# Fitting a nanobody to a hydrophobic site on an Hsp90 activator family protein

A surface of aromatic and aliphatic side chains offers plenty of area to bury, but few charges or hydrogen bonds to fix a partner's orientation. That was the problem posed by this site on an Activator of Hsp90 ATPase 1 family protein. Every structure and binding effect described here was computed rather than measured.

Target sequence: MWGKFQQSELRIEVSADEKKLKDSLLNIEQLEKWFFPLKFQDKRPNQLESGDKFIIKLGLVEVRNEVEIINSNCIRFLLSGGIDGYQEWCWGDEWIQSRLEGVSILPLNFAQTMNLLRLRTFVGAEIGERK

Starting nanobody (VHH): EVQLVESGGGLVQAGGSLRLSCVASGITIEDDFLAWYRQPPGNERDWVATIYEDFTEYADSVKGRFTVSRDNAKNTLYLQMNSLEPEDTATYYCWDIFHFIWGQGTLVTVSS

Modelled complex:
């Protein structure tokens, strides 16, 4: 209940095509490489599907995620616990956008910005290995 | 046993500078998710700045004027506040997000 409503929407250019961005957002093994502080333990790599639930832990703070919608170019997570709201990612060739809205005491703008930059670095680092 | 203690607050004229310190004991702040918040008189706590690893970010109202940093050897989080404005008057709190521990706060008053 503590915290204020926050909203943050950021779109950035990235050196990756639509397929690479989709894989980076839906493939659990790839998510763990860039998405702070997501960590899936003891799981075989698989893709996210609508209805999937998982928990992001920030030490003692937990943010529960449920995948609400996956379509060809967007994914939306419903958030509860440490954040009460949603996060939506949308992508296309050489761009990605994230919208994060909710009530939280956590600094949502910081988390969103950091993760977009981490994604940009992750997909950009693989440019020379695109095959 | 485990605590964060802020210091460095006080009365300053507009345009002045202050450096706040937040000393941790009972825990190590290295690699922690750390933040400064402030509570203006009669208002709720507002986010000011965050540091995690080498990433920092600031509220729009303080960008370019405030700098967050830490010294792991001294187990201390800092907030350098420059070009202070009366609107910066508040009690400033440090927060260790991973351990969910708040400091007691230090009062900053900026006079016109």
């Amino acid at each position: 209940m503590w915290g204020k409503f926050q909203q943050s929407e950021l779109r950035i250019e990235v050196s990756a095509d639509e397929k690479k961005l989709k894989d980076s957002l839906l493939n659990i093994e790839q998510l763990e490489k860039w998405f702070f502080p997501l960590k899936f333990q003891d799981k075989r790599p698989n893709q996210l599907e609508s209805g999937d639930k998982f928990i992001i832990k920030l030490g003692l703070v937990e943010v529960r995620n449920e995948v609400e919608i996956i379509n060809s170019n967007c994914i939306r997570f419903l958030l509860s616990g440490g954040i009460d709201g949603y996060q939506e990612w949308c992508w296309g060739d050489e761009w990605i956008q994230s919208r994060l809205e909710g009530v939280s005491i956590l600094p949502l703008n910081f988390a969103q910005t950091m993760n977009l930059l981490r994604l940009r670095t992750f997909v950009g680092a693989e440019i020379g290995e695109r095959k | 046993e485990v605590q964060l203690v802020e210091s460095g607050g006080g009365l300053v004229q507009a345009g002045g500078s202050l450096r706040l310190s937040c000393v941790a004991s009972g825990i190590t702040i290295e690699d922690d998710f750390l933040a400064w918040y402030r509570q203006p008189p009669g208002n709720e706590r507002d986010w000011v700045a965050t540091i995690y690893e080498d990433f920092t970010e600031y509220a729009d109202s303080v960008k370019g004027r405030f700098t967050v940093s830490r010294d792991n050897a001294k187990n201390t989080l800092y907030l350098q506040m420059n070009s202070l404005e009366p609107e910066d008057t508040a009690t400033y709190y440090c927060w260790d997000i991973f351990h969910f521990i708040w400091g007691q706060g230090t009062l900053v008053t900026v006079s016109s």

Residues are numbered sequentially along each chain, not by an antibody scheme. In the starting model, the binder's CDR2 covered the target's helical Phe110 and Met114, while CDR1 bridged target Phe110 and Leu58. CDR3 met the stretch from target Leu58 to Val61 and, together with the framework, the loop from target Ile105 to Pro107. Each mutant was built on and compared with the current lead, initially the starting nanobody.

## The surface around target Phe110

Binder Phe33, in CDR1, lay against target Leu58 and Phe110, and the first mutation was Phe33 to Lys. The predicted effect was a far looser hold on the target. No reliable pose emerged, but burying a charge among nonpolar groups was probably costly.

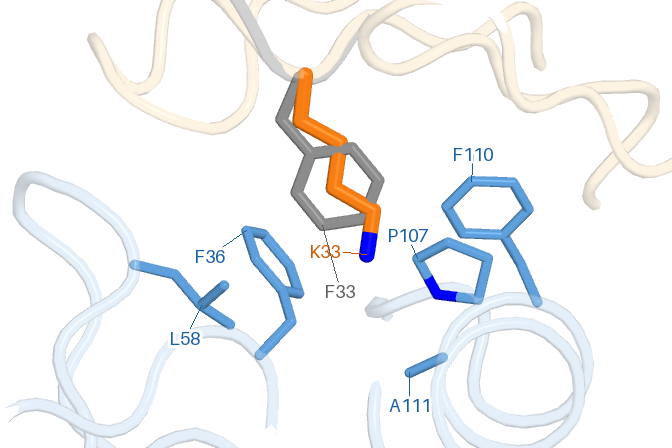
Phe33 to Lys, overlaid on the earlier pose, with the old side chain gray, the new one orange and target Phe36, Leu58, Pro107 and Phe110 blue. The close-ups each come from a single predicted structure, whose polar contacts are dashed; only those that persist from model to model count as bonds in the text.

The next mutant combined Phe55 to Arg in CDR2 with Ile97 to Thr in CDR3. Phe55 had covered target Phe110 and Met114, and Ile97 had touched target Pro107. Following these mutations, the nanobody was predicted to bind much more weakly. It could not be placed with confidence. Both positions had become more polar, and either could have been responsible.

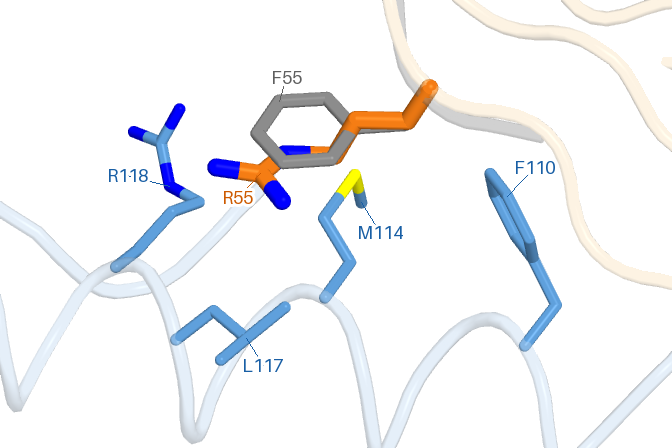
Phe55 to Arg, overlaid on the earlier pose beside target Phe110, Met114, Leu117 and Arg118.

The same residues, with the same partners, were then mutated conservatively: Phe55 to Tyr and Ile97 to Leu. Engineered into the current lead, the pair loosened predicted binding. The pose was again uncertain, so whether the added hydroxyl or the shifted branch fitted poorly remained open.

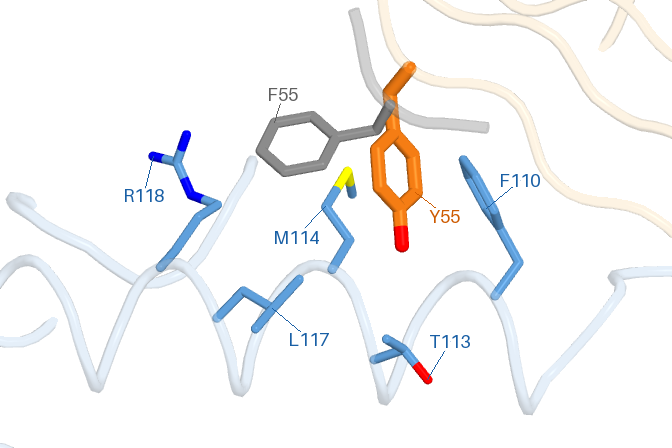
Phe55 to Tyr, with target Phe110, Thr113, Met114 and Leu117.

## The Ile105 loop and the neighboring strands

Binder Phe100, in CDR3, rested on target Val61. The Phe100 to Trp mutant was predicted to bind better, and it became the current lead. Trp100 kept Val61 and reached target Ile105 and Leu106, while binder Phe33 gained target Pro107. The larger indole probably helped by spanning the strand and the loop.

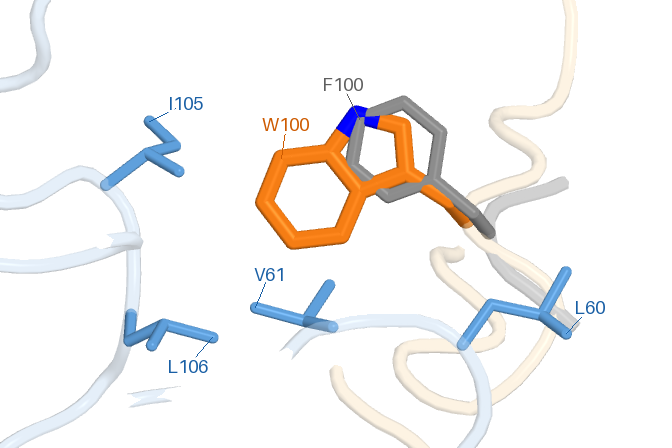
Phe100 to Trp, with target Leu60, Val61, Ile105 and Leu106.

Phe33 to Val was paired with Thr50 to Phe in CDR2. Phe33 had touched target Leu58, Pro107 and Phe110, and Thr50 had also met Phe110. Benchmarked against the current lead, this mutant ranked far lower for computed binding. It gave no dependable pose. A ring added at position 50 apparently could not stand in for the one removed at 33, and may itself have crowded the interface.

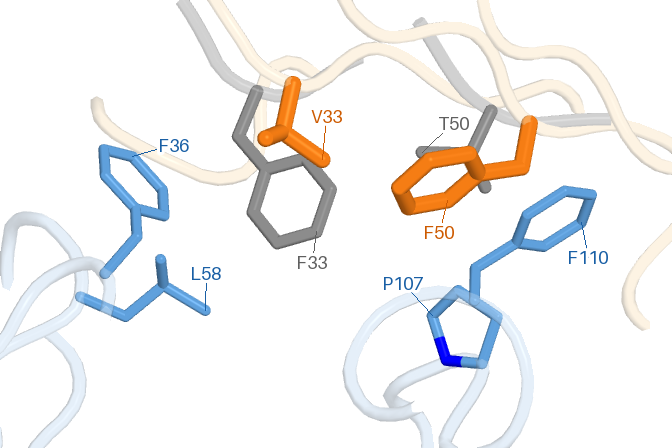
Phe33 to Val and Thr50 to Phe, with target Phe36, Leu58, Pro107 and Phe110.

In CDR3, Ile97 to Val shortened the side chain on target Pro107, while Trp100 to Phe removed the indole spanning target Val61, Ile105 and Leu106. The modelled effect was a looser hold. Val97 only grazed target Leu58 and Leu106, Phe100 lay on target Leu60 and Val61, and binder Phe33 lost Pro107. Poorer coverage of the loop was a likely cause, consistent with the earlier gain from Trp100, though the valine's share was unknown.

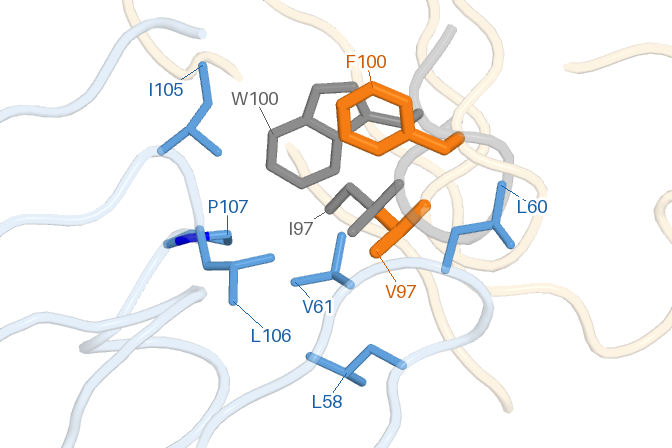
Trp100 to Phe and Ile97 to Val, with target Leu58, Val61, Ile105, Leu106 and Pro107.

Binder Phe98, also in CDR3, leaned on target Leu58 and made a backbone-to-backbone hydrogen bond with target Leu60. Following Phe98 to Ala, the binder was expected to bind more weakly. Ala98 retained both interactions, although binder Phe33 lost target Pro107. The local contacts did not explain the drop, but a methyl group may simply have buried too little surface.

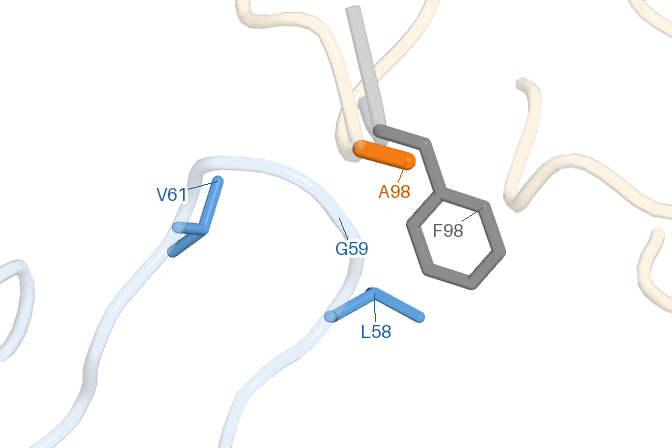
Phe98 to Ala, with target Leu58, Gly59 and Val61.

Thr50 to Tyr, beside target Phe110, came with Trp95 to Leu in CDR3, where the indole had covered target Ile105 and Leu106. Built into the current lead, these mutations greatly loosened predicted binding. Without a trustworthy pose, crowding at position 50 and lost packing at 95 were both plausible.

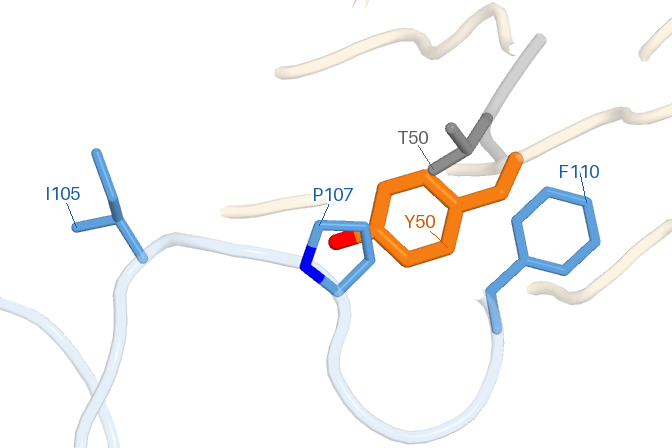
Thr50 to Tyr, with target Ile105, Pro107 and Phe110.

## The helix facing CDR2

Phe55 to Glu and Phe98 to Asp replaced the binder rings lying on target Phe110 and Met114 and on target Leu58, respectively. In the prediction, this mutant bound far worse. Glu55 kept only Phe110, Asp98 merely brushed target Gly59 and lost the backbone hydrogen bond, and binder Phe33 left Leu58. Carboxylates are costly to strip of water, and these nonpolar patches probably offered little in return.

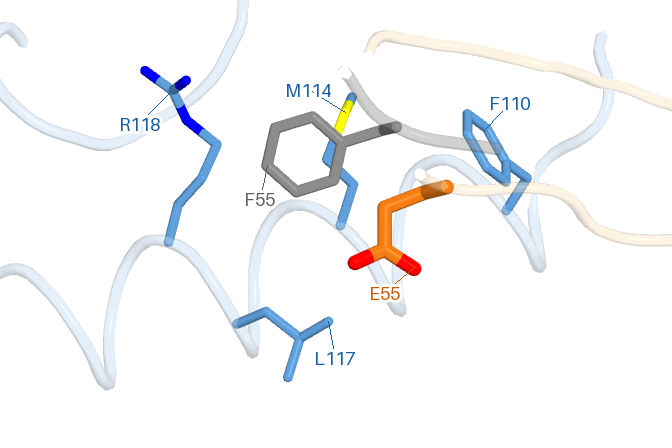
Phe55 to Glu, with target Phe110, Met114, Leu117 and Arg118.

Binder Glu57, in CDR2, lay against target Phe110. Compared with the current lead, the Glu57 to Gly mutant ranked higher for predicted binding, and Gly57 was carried forward with Trp100. Glycine scarcely reached Phe110, but the binder's framework Trp47 now met that ring, and binder Glu53 formed a salt bridge with target Arg118. The gain may have come from these adjustments or from removing an acid beside an aromatic surface.

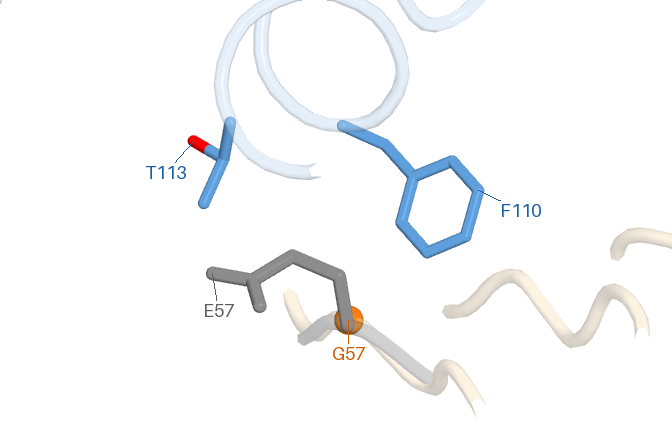
Glu57 to Gly, with target Phe110 and Thr113.

Tyr52 to Trp enlarged a CDR2 ring seated among target Phe36, Phe110 and Met114. The computed hold on the target became far looser. Trp52 kept those partners and added target Pro37 and Leu58. However, binder Ile97 shifted from target Pro107 to Leu106, and binder Trp100 lost target Ile105. The bulkier ring may have gained its contacts at the expense of CDR3's fit.

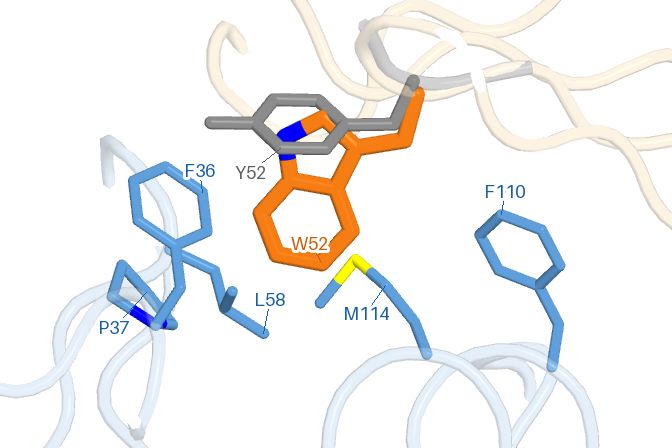
Tyr52 to Trp, with target Phe36, Pro37, Leu58, Phe110 and Met114.

Tyr52 to Arg replaced the same ring with a flexible cation. After this mutation, the binder was predicted to bind more weakly. Arg52 still reached target Phe36, Phe110 and Met114, so the contacts alone gave no explanation. Tyrosine's size and neutrality presumably suited this cluster better than either replacement.

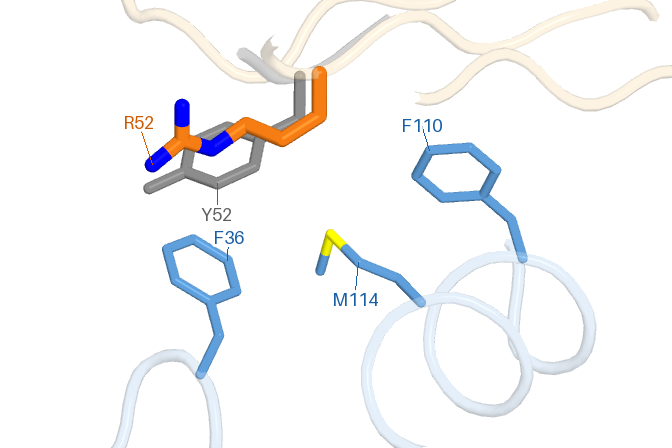
Tyr52 to Arg, with target Phe36, Phe110 and Met114.

## From the Gly59 turn across to Phe110

Gly57 to Arg was combined with Phe98 to Leu. In the current lead, Gly57 hardly touched target Phe110, while Phe98 contacted target Phe36, Leu58 and Gly59 and retained its backbone bond to Leu60. Introduced together, the mutations tightened predicted binding, and both were kept.

Arg57 lay against Phe110, and Leu98 met target Phe36 and Pro37, its backbone now bonding to that of Gly59. Binder Phe55 gained target Thr113, and binder Trp100 picked up Leu58 as binder Phe33 lost it. The contact of Trp47 with Phe110 and the Glu53 salt bridge disappeared, so neither seemed essential. Arginine can lie favorably against aromatic rings, and leucine preserved hydrophobic bulk, but neither mutation could be credited alone.

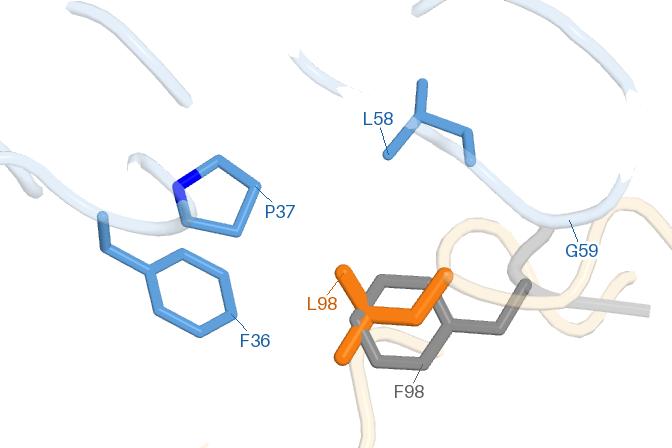
Phe98 to Leu, with target Phe36, Pro37, Leu58 and Gly59.

Binder His99, in CDR3, made only glancing contact with target Leu58 and Gly59. The His99 to Leu mutant was predicted to bind far worse. No convincing pose was found, and such light contacts did not account for the loss. Histidine may have supported the shape of CDR3.

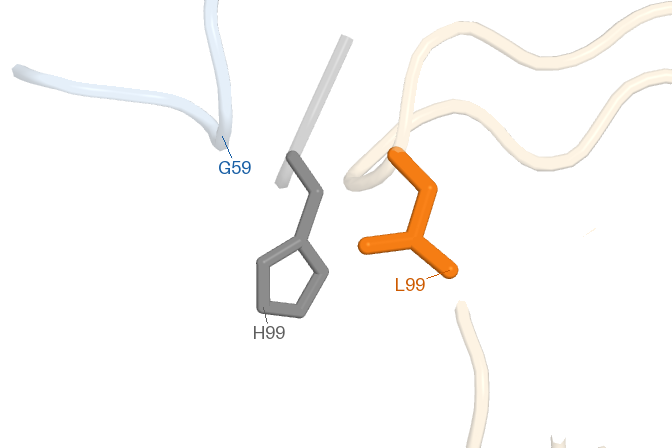
His99 to Leu, with target Gly59.

Thr50 to Met lengthened the small CDR2 side chain beside target Phe110. Set against the current lead, this mutant ranked far lower for modelled binding. Met50 touched target Pro107 as well as Phe110, but binder Phe33 lost target Phe36 and binder Phe55 lost target Met114. Extra bulk probably displaced its neighbors, a reading that also fitted the paired mutants carrying Phe or Tyr here.

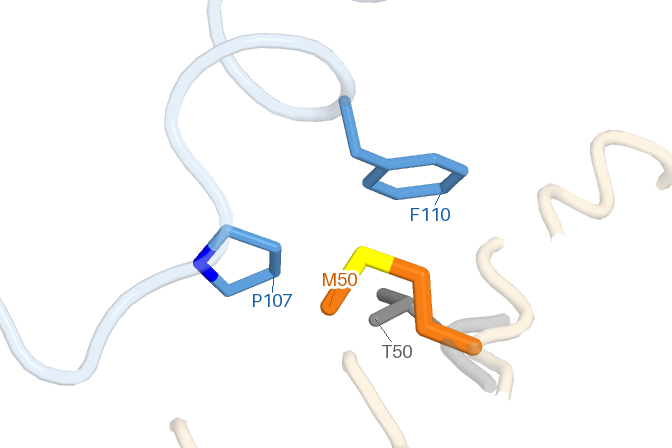
Thr50 to Met, with target Pro107 and Phe110.

## The whole interface

The best design carried Glu57 to Arg (by way of Gly), Phe98 to Leu and Phe100 to Trp. It was predicted to bind far better than the starting nanobody, with a confidently modelled interface.

Final sequence: EVQLVESGGGLVQAGGSLRLSCVASGITIEDDFLAWYRQPPGNERDWVATIYEDFTRYADSVKGRFTVSRDNAKNTLYLQMNSLEPEDTATYYCWDILHWIWGQGTLVTVSS

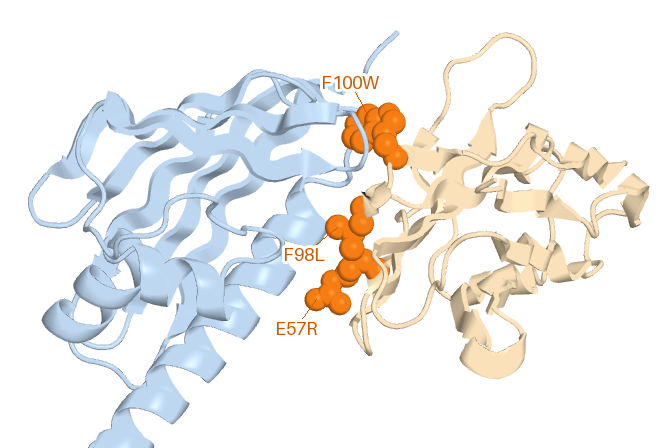
The final complex, with the target pale blue, the binder pale orange and side chains that differ from the start as orange spheres.

The predictions favored a closely fitted hydrophobic face. Around target Phe36, Phe110 and Met114, that meant binder aromatics Phe33, Tyr52 and Phe55, with a small Thr50 beside them. On the target's Ile105 loop, it meant binder Trp95, Ile97 and Trp100, the last reaching across to target Val61. Binder position 98 favored a sizable nonpolar side chain, position 57 did better without its acid, and His99 was worth retaining despite its light contact. The evidence for positions 55, 95 and 97 came only from paired mutations.

The binder's framework contacts persisted but were never mutated: Tyr37 hydrogen-bonded to the backbone of target Ile105, Asp46 paired with target Lys4, and Trp47 and Trp102 covered target Pro107 and Ile105, respectively.

The predictions argued against charges at binder positions 33, 52, 55 and 98, against trimming CDR3's hydrophobic cover of the loop, and against extra bulk at 50 or 52, where new local contacts came with losses elsewhere.